A minibinder against an Fe/B12 periplasmic-binding domain-containing protein

An arginine sat in one of the target's loops, its positive charge right beside a tyrosine ring. That target was an Fe/B12 periplasmic-binding domain-containing protein, possibly just one domain of it, and the binder was an 84-residue miniprotein.

The target sequence: MPAHRLPLSLATVLGLAGAALADPITLTDQAGRTVTLPKAAERIASIPIPMASTIIAMDGGTGKLVGMNPTAKSAIVEGVLGKIFPEAKDIPSDITAPNFIPNVEELAATNPELVIQWADYGADLVDPISNAGLNVALISYGTEEKTRYYHEMVATAMGKPERAAAINGWRDTVAKEMAEKAKAIAPDKRPKVLYLGRAMENLTASGNKGNYNAWYIDLVGGVNASASVEGNGTTISPEQIAEWNPDVILLNSFEAKLGIDRIYSDPILSLTKAAQEKKVYKLPLGGYRWDPPSQESPLTWMWLANLLHPDVFHYDLRAEMKKAYKALYNYDLGDDDIDGILWTQMQGDATNYAQFKAK

The starting binder: DDEFSEEELDLVEDLFFMDDEQTLQVMRVFIRLAAINKKLGKRLLKFYENIPPDEIEELLSALLRALDDDGDDDALAAIFDRFE

Modelled complex:
Amino acid sequence: MPAHRLPLSLATVLGLAGAALADPITLTDQAGRTVTLPKAAERIASIPIPMASTIIAMDGGTGKLVGMNPTAKSAIVEGVLGKIFPEAKDIPSDITAPNFIPNVEELAATNPELVIQWADYGADLVDPISNAGLNVALISYGTEEKTRYYHEMVATAMGKPERAAAINGWRDTVAKEMAEKAKAIAPDKRPKVLYLGRAMENLTASGNKGNYNAWYIDLVGGVNASASVEGNGTTISPEQIAEWNPDVILLNSFEAKLGIDRIYSDPILSLTKAAQEKKVYKLPLGGYRWDPPSQESPLTWMWLANLLHPDVFHYDLRAEMKKAYKALYNYDLGDDDIDGILWTQMQGDATNYAQFKAK
Amino acid sequence: DDEFSEEELDLVEDLFFMDDEQTLQVMRVFIRLAAINKKLGKRLLKFYENIPPDEIEELLSALLRALDDDGDDDALAAIFDRFE
């Protein structure tokens, strides 16, 4: 009698299946590859430097980050995220060489359900991971569009698509508001802004093409002072900078020892309009650097918008930072933390910087 | 025999923020050179910061050809010597 055995077996299987709701997750990575996970990843290893803090923001903690790039770990442990998440010091970082080639044995030892790696730099970065039987998703970096994409991809991979929707929605809302307000700024009222990607030993500047700094300078109603440069990271002379005569100089956050005195102590750079008007600012260092795309980028845009056009943009940056850090990291950001991120001790006396002081 | 300096690692990090073809190729060559010999990778970073974009293109093309031909450390170093 097959019917009475079949209903019992089917009822038992259906009862057990009804308790398991994990569905496979399918991603399209930024190299166009299909990546299939049997369920949401609880263990993610991250080789690209910016991705460790991104994964922390998408999760709201460090619990899913089982390995990270050693440069990313140093930045996190020594920065504000190391205060927020002191356990980050215990996350393995020997999973990759400085050139991002995976240390496959150490990577596999973290028991990752997903590995994040660079899309654009060849099979030597990818094939060792795949050949070890590990799931790998590839990312591309450097533009707002690429950033919003890997936010969605990583959040989906960890079963938290609403995190990316909230973060990307925030980015979209702020960018649209700024673009609309900037329409009222006449072209001759848009300051010339020079971003120095290197400034200690060499001075480097970039043109507009493929440059994220040029993109957000434009967004907030500035003009890239070095737009005539062909390419990115081009060495320039102090005399060229004097010829451009920027209204504002932005110093990179990548050179840890770089401060605003680099400009004021130079016999040529100190004569620029930016230096004479005290409009020299180092980019903040939050949960990641504010120069490049990060999970915190709208704070970068608000910071610069308020500096360039304090009569148009009136963001309460300290309140926005507190709100963002609660949402991203579940952390009540303190006033001393904000002062550290904004370099207030070094540059609090710069033009238009008083608006960022604690009340 | 030396680890990458903080300044060298900062430059490597900075190069990922540039979405242009030359920077992409600099990083591809750097990754391959550093896998063979860390000193060669460091040398590329130094040249990138100090020579004009047209000379970078010539250097990268020569390095890629040598890498594709399984060139050794001496062959790769000789290519850099031509650009000094």
């Amino acid at each position: 009698m097959p019917a009475h055995r079949l209903p019992l077996s089917l009822a038992t299987v259906l009862g057990l299946a009804g308790a398991a709701l994990a569905d496979p997750i399918t991603l399209t990575d930024q190299a166009g590859r299909t990546v299939t996970l049997p369920k949401a990843a609880e263990r993610i290893a991250s080789i690209p430097i910016p991705m460790a803090s991104t994964i922390i923001a998408m999760d709201g903690g460090t619990g899913k980050l089982v390995g990270m790039n050693p440069t990313a770990k140093s930045a996190i442990v020594e920065g504000v995220l190391g205060k927020i998440f002191p356990e980050a010091k215990d996350i393995p970082s020997d999973i990759t060489a400085p050139n991002f080639i995976p240390n496959v044995e150490e990577l596999a030892a973290t028991n990752p359900e997903l590995v994040i790696q660079w899309a654009d730099y060849g099979a030597d970065l990818v094939d060792p991971i795949s050949n070890a039987g590990l799931n790998v998703a590839l990312i591309s970096y450097g533009t707002e569009e690429k950033t919003r994409y890997y936010h969605e991809m990583v959040a989906t991979a960890m079963g938290k698509p609403e995190r990316a929707a909230a973060i990307n929605g925030w980015r979209d809302t702020v960018a649209k508001e700024m673009a609309e307000k900037a329409k009222a700024i006449a072209p001759d009222k848009r300051p010339k802004v020079l971003y120095l990607g290197r400034a200690m030993e060499n001075l480097t500047a970039s043109g507009n093409k493929g440059n994220y700094n040029a993109w957000y300078i434009d967004l907030v109603g500035g003009v890239n002072a070095s737009a005539s440069v062909e390419g990115n990271g081009t060495t320039i002379s102090p005399e060229q900078i004097a010829e451009w005569n920027p209204d504002v100089i932005l110093l990179n956050s990548f050179e840890a020892k770089l401060g605003i005195d680099r400009i004021y102590s130079d016999p040529i750079l100190s004569l620029t309009k930016a230096a004479q008007e005290k409009k020299v600012y180092k980019l903040p260092l939050g949960g990641y650097r504010w120069d490049p795309p990060s999970q915190e980028s709208p704070l970068t845009w608000m910071w610069l918008a308020n500096l360039l056009h304090p009569d148009v943009f009136h963001y309460d940056l300290r309140a926005e930072m507190k709100k963002a850090y609660k949402a991203l990291y579940n952390y009540d950001l303190g006033d001393d933390d904000i002062d550290g991120i904004l370099w207030t001790q070094m540059q609090g006396d710069a033009t238009n910087y008083a608006q960022f002081k604690a009340k | 025999d030396d680890e990458f300096s903080e300044e060298e690692l900062d430059l490597v990090e900075d190069l990922f923020f540039m979405d242009d073809e030359q920077t992409l190729q600099v990083m591809r060559v750097f990754i391959r050179l550093a896998a063979i010999n860390k000193k060669l990778g460091k040398r590329l970073l130094k040249f990138y910061e100090n020579i004009p974009p047209d000379e970078i293109e010539e250097l990268l093309s020569a390095l890629l050809r040598a890498l594709d031909d399984d060139g050794d450390d001496d062959a790769l170093a000789a290519i850099f010597d031509r650009f000094e």

Every structure and outcome here was computed, so any talk of binding describes a predicted interface that no experiment has checked. All changes were made in the binder, and each mutant was built on the running best and compared with it. At first that was the starting design, which the model could not place reliably on the target.

With E13N/F16K/I31V, computed binding went down. The changes fell in the binder's first two helices, but neither design had a dependable pose, so there were no contacts to explain the loss.

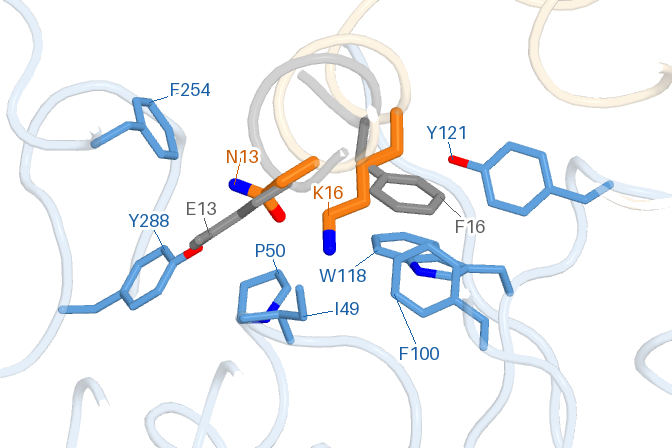
F16K and E13N with target Ile49, Phe100 and Tyr288, the old side chains in gray, the new in orange and the target's residues in blue. Only one of the repeated predictions is pictured each time, with dashes for its possible hydrogen bonds; the text counts only contacts that most of the models share.

I31L was less likely to bind, by the model. It merely shifted a side-chain branch in helix 2, and the binder's placement stayed uncertain.

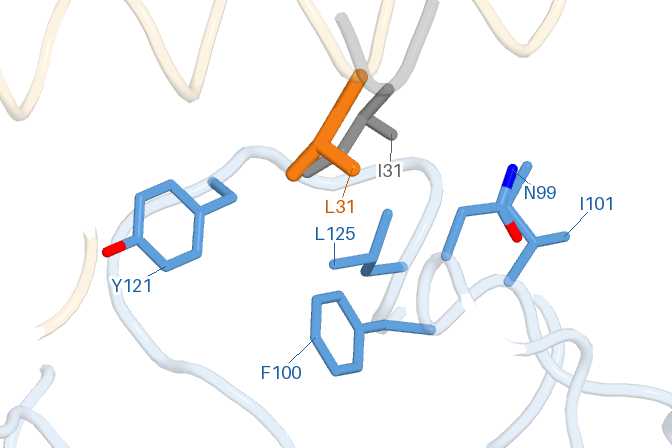
I31L with target Asn99, Ile101 and Leu125.

D10R lowered computed binding. It reversed a charge in helix 1, again without a trustworthy pose to interpret.

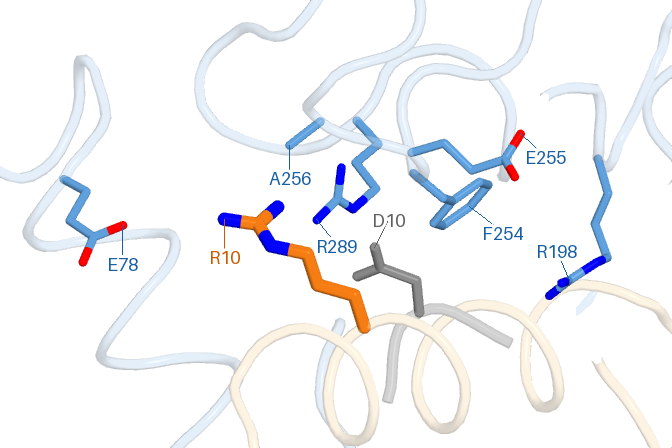
D10R with target Arg198, Phe254 and Glu255.

Under E6Q/L11F/F30K, the modelled interface deteriorated. Helix 1 lost an acid and gained a ring, while helix 2 traded a ring for a charge. No pose emerged, and the starting design remained the running best.

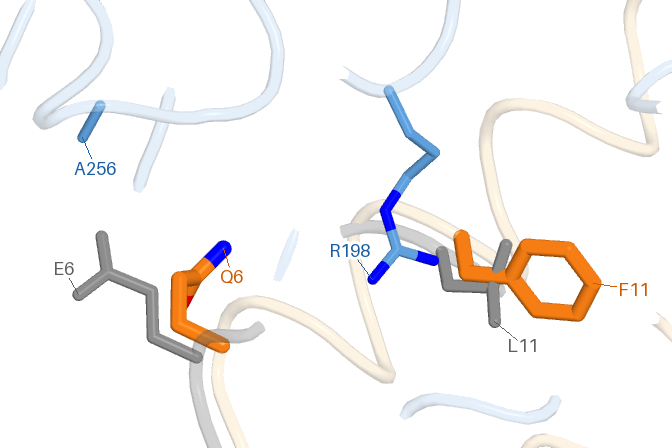
L11F and E6Q with target Arg198 and Ala256.

F16I sent computed binding up sharply and became the running best. The binder now had a well-defined position, with its Ile16, in helix 1, against target Ile49, Phe100, Trp118 and Tyr121. A compact, branched hydrocarbon plausibly fitted this aromatic cluster where the larger phenylalanine had not.

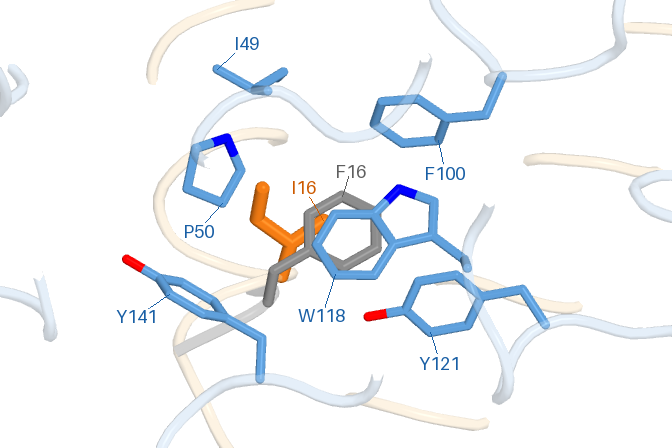
F16I with target Ile49, Phe100, Trp118 and Tyr121.

I31V, this time alone, improved the modelled interface and was kept. The binder's Ile31 had rested against target Asn99, Ile101, Tyr121 and Leu125. Valine retained Ile101, Leu125 and a backbone hydrogen bond to Asn99, so the shorter chain may have let helix 2 settle more comfortably. Its earlier appearance had come with two other changes and without Ile16.

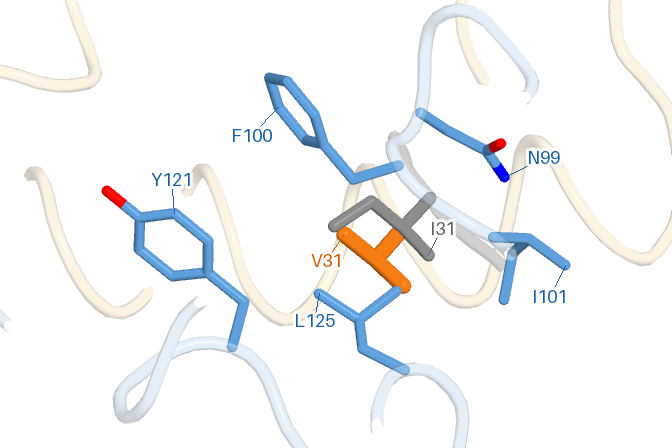
I31V with target Asn99, Ile101, Tyr121 and Leu125.

L9R/E13S/D20W was far less likely to bind, by the model. The binder's Leu9 had lain on target Pro98, and its Asp20 had hydrogen-bonded to target Asn232. Its Glu13 had formed a salt bridge with target Arg289 and a hydrogen bond with Tyr288, the arginine and tyrosine of that loop. The mutant had no reliable pose. Serine lacks glutamate's reach and charge, making it a suspect, though any of the three could have been responsible.

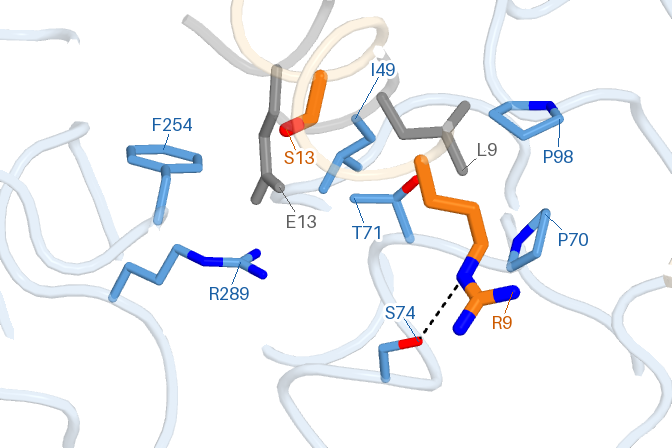
E13S and L9R with target Pro98, Phe254 and Arg289.

Computed binding fell with D10Q/D20E/A34G. The binder's Gln10 added a hydrogen bond to the backbone of target Phe254, but Glu20 lost the one to target Asn232. Gly34 only grazed target Asn99, where alanine had packed, and binder Val31 lost its backbone bond to that asparagine. The losses apparently outweighed the gain.

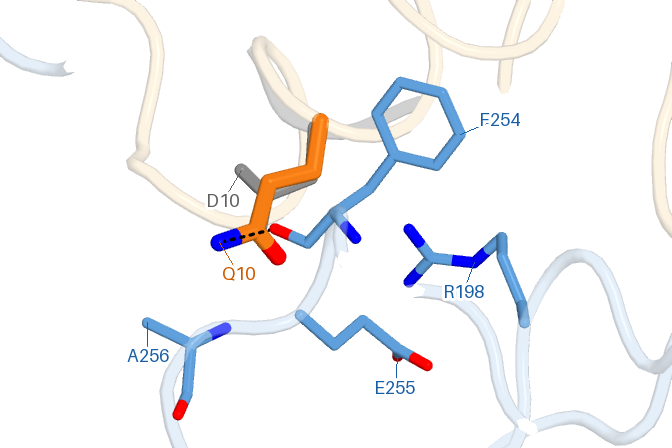
D10Q with target Phe254 and Glu255.

E6K/M27R/Y48F made the modelled interface deteriorate severely. The binder's Glu6 had hardly met the target, but its Met27 had packed against target Phe100 and Tyr121, and its Tyr48 had hydrogen-bonded to the backbone of target Asn232. The model could no longer place the binder. A charge pushed among the rings, or the missing tyrosine hydroxyl, might each have contributed.

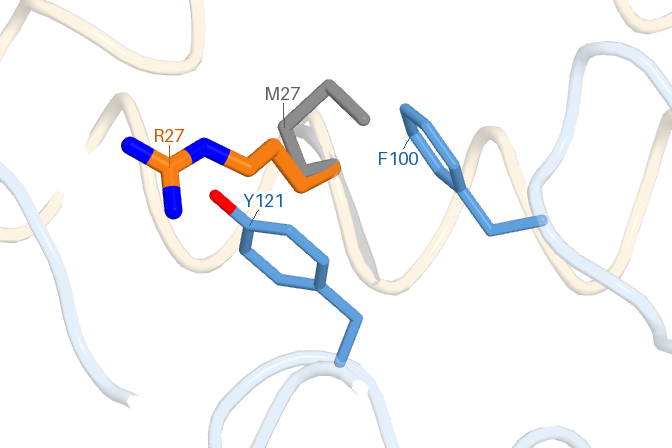
M27R, laid onto the earlier design's pose, with target Phe100 and Tyr121.

R32N brought computed binding down. Both side chains, in helix 2, only brushed target Asp124, so the contacts did not explain the result.

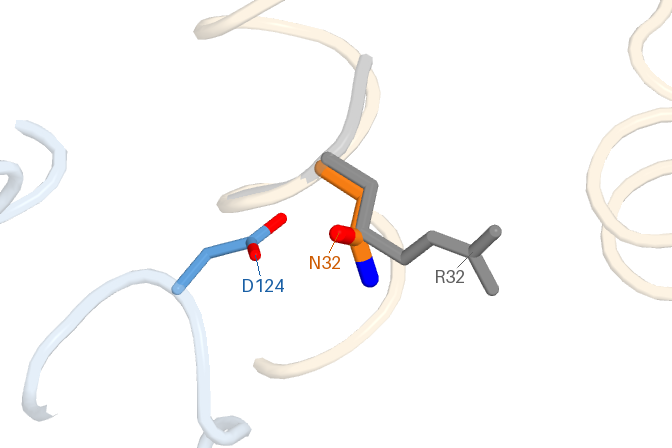
R32N with target Asp124.

E7Y/L9M/R28I was less likely to bind, by the model. The binder's Tyr7 gave up glutamate's salt bridge to target Arg198, instead packing there and hydrogen-bonding to target Asn202. Met9 stayed on target Pro98, while Ile28 lost arginine's hydrogen bond to the backbone of target Asp120. The binder's Glu49 also lost its salt bridge to Arg198, so the combined loss of polar contacts may have been the cost.

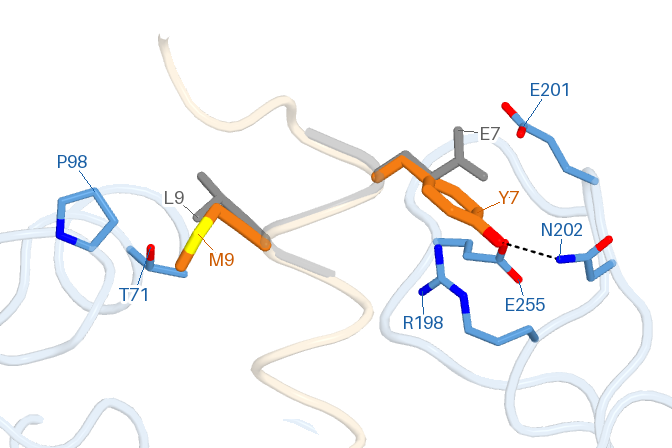
E7Y and L9M with target Pro98, Arg198 and Asn202.

The modelled interface improved with E7D/M18Q/L24K, which became the running best. In the loop after helix 1, the binder's Gln18 hydrogen-bonded to target Asn211, where methionine had only packed. Lys24 replaced a marginal leucine contact with a salt bridge to target Asp120, despite the nearby positive charge of target Lys146. These gains perhaps offset the binder's Asp7, which lost the bonds to target Arg198 and sat near target Glu201 and Glu255.

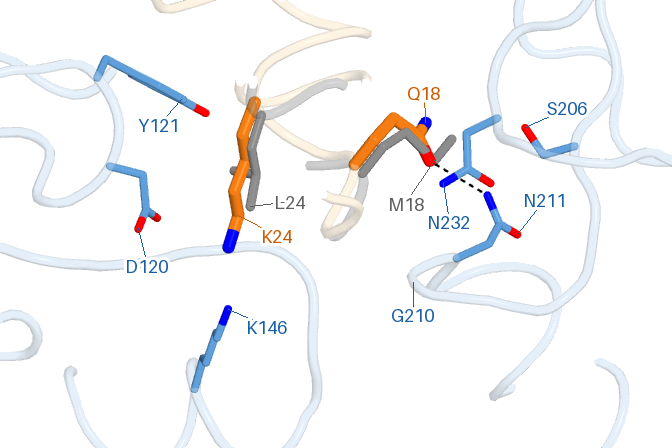
M18Q and L24K with target Asp120, Lys146 and Asn211.

E13R/I16L/Q18F reduced computed binding. The binder's Arg13 set a like charge beside target Arg289, forfeiting both the salt bridge and the hydrogen bond to Tyr288. Leu16 kept isoleucine's aromatic partners, and Phe18 exchanged the hydrogen bond to target Asn211 for packing. The charge reversal was the likeliest cause, though it was never tested alone.

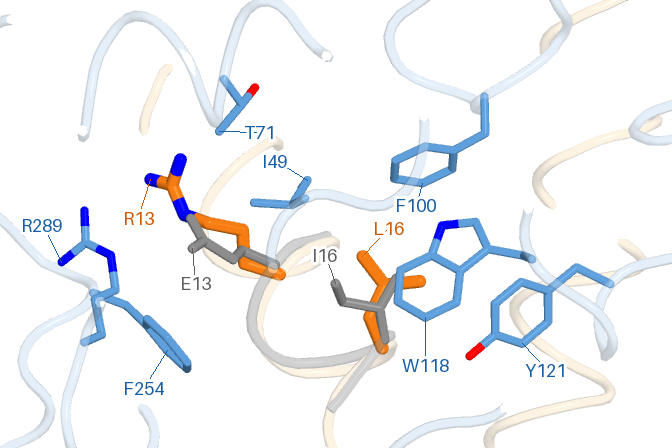
I16L and E13R with target Phe100, Trp118 and Arg289.

With D7N/I16L/D19F, computed binding dropped steeply. The binder's Asn7 hydrogen-bonded to target Arg198, and Leu16 again kept the same neighbours. Phe19 held on to a backbone bond with target Gly210 but lost aspartate's salt bridge to target Lys146, while binder Lys24 stopped packing on target Asp120. Leaving Lys146 unpaired may have mattered, although leucine's different shape could not be excluded.

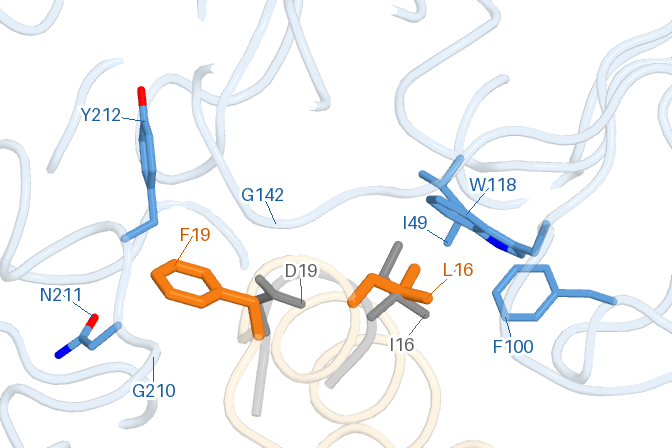
D19F and I16L with target Trp118, Gly210 and Tyr212.

D10A/D14F/I56R was more likely to bind, by the model, and was carried forward. Two binder aspartates that had scarcely reached the target gave way to Ala10, packed on target Phe254, and Phe14, lying over target Gly197 and Gly233. Glycines leave room for a ring to approach the backbone. In helix 4, Arg56 hydrogen-bonded to the backbone of target Asn232 and Gly233, where isoleucine had made no lasting contact. Binder Asp7 also gained a backbone bond to target Arg198, while Gln18 lost its bond to Asn211. No single change could claim the credit.

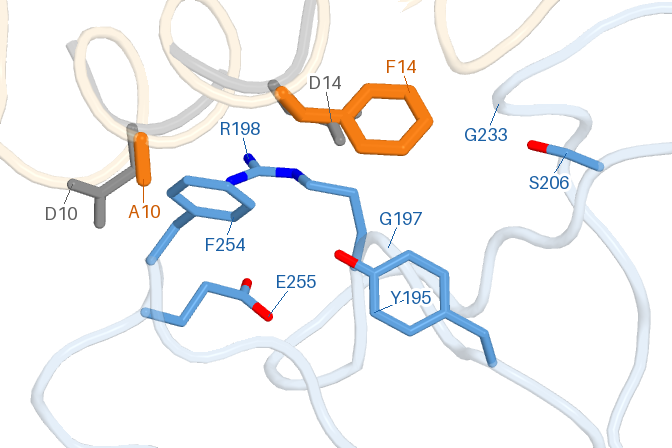
D14F and D10A with target Gly197, Gly233 and Phe254.

F17L left computed binding essentially unchanged, and the running best stood. The binder's Phe17 had touched target Tyr141, Asn213, Phe254, Asp291, Pro292 and Pro293, of which leucine kept only Phe254 and Pro292. Neighbouring Ile16 picked up target Pro50 and Tyr121, possibly compensating.

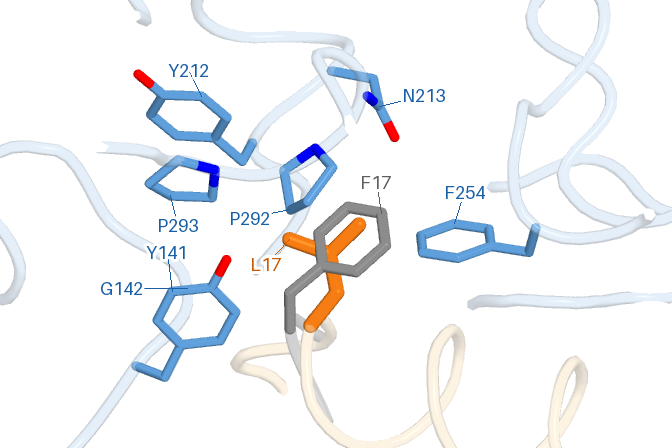
F17L with target Tyr141, Phe254 and Pro292.

The best design overall therefore carried E7D/D10A/D14F/F16I/M18Q/L24K/I31V/I56R. It was far more likely to bind than the start, by the model, and its interface was confidently predicted.

The final binder: DDEFSEDELALVEFLIFQDDEQTKQVMRVFVRLAAINKKLGKRLLKFYENIPPDEREELLSALLRALDDDGDDDALAAIFDRFE

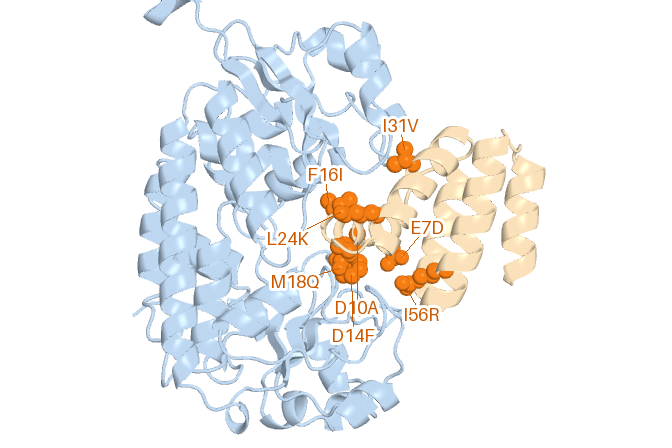
The final complex, with the target pale blue, the binder pale orange and the side chains that differ from the start as orange spheres.

Above all, the predictions favored isoleucine at binder position 16, against target Ile49, Phe100 and Trp118, and then valine at 31, against target Ile101 and Leu125. Both gains were shown by single changes. Arginine was preferred to asparagine at 32, for unclear reasons, while position 17 accepted phenylalanine or leucine.

The remaining preferences rested on combined changes and were less certain. The favored designs had acids at binder positions 13 and 19, facing target Arg289 and Lys146, and lysine at 24, facing target Asp120. They placed alanine at 10, a ring at 14 and methionine at 27 for packing, and used Gln18, Asp20, Tyr48 and Arg56 to hydrogen-bond around target Asn232. The predictions argued against phenylalanine at 16, a positive charge opposite Arg289 or among the aromatic rings, and trading established salt bridges for bulk.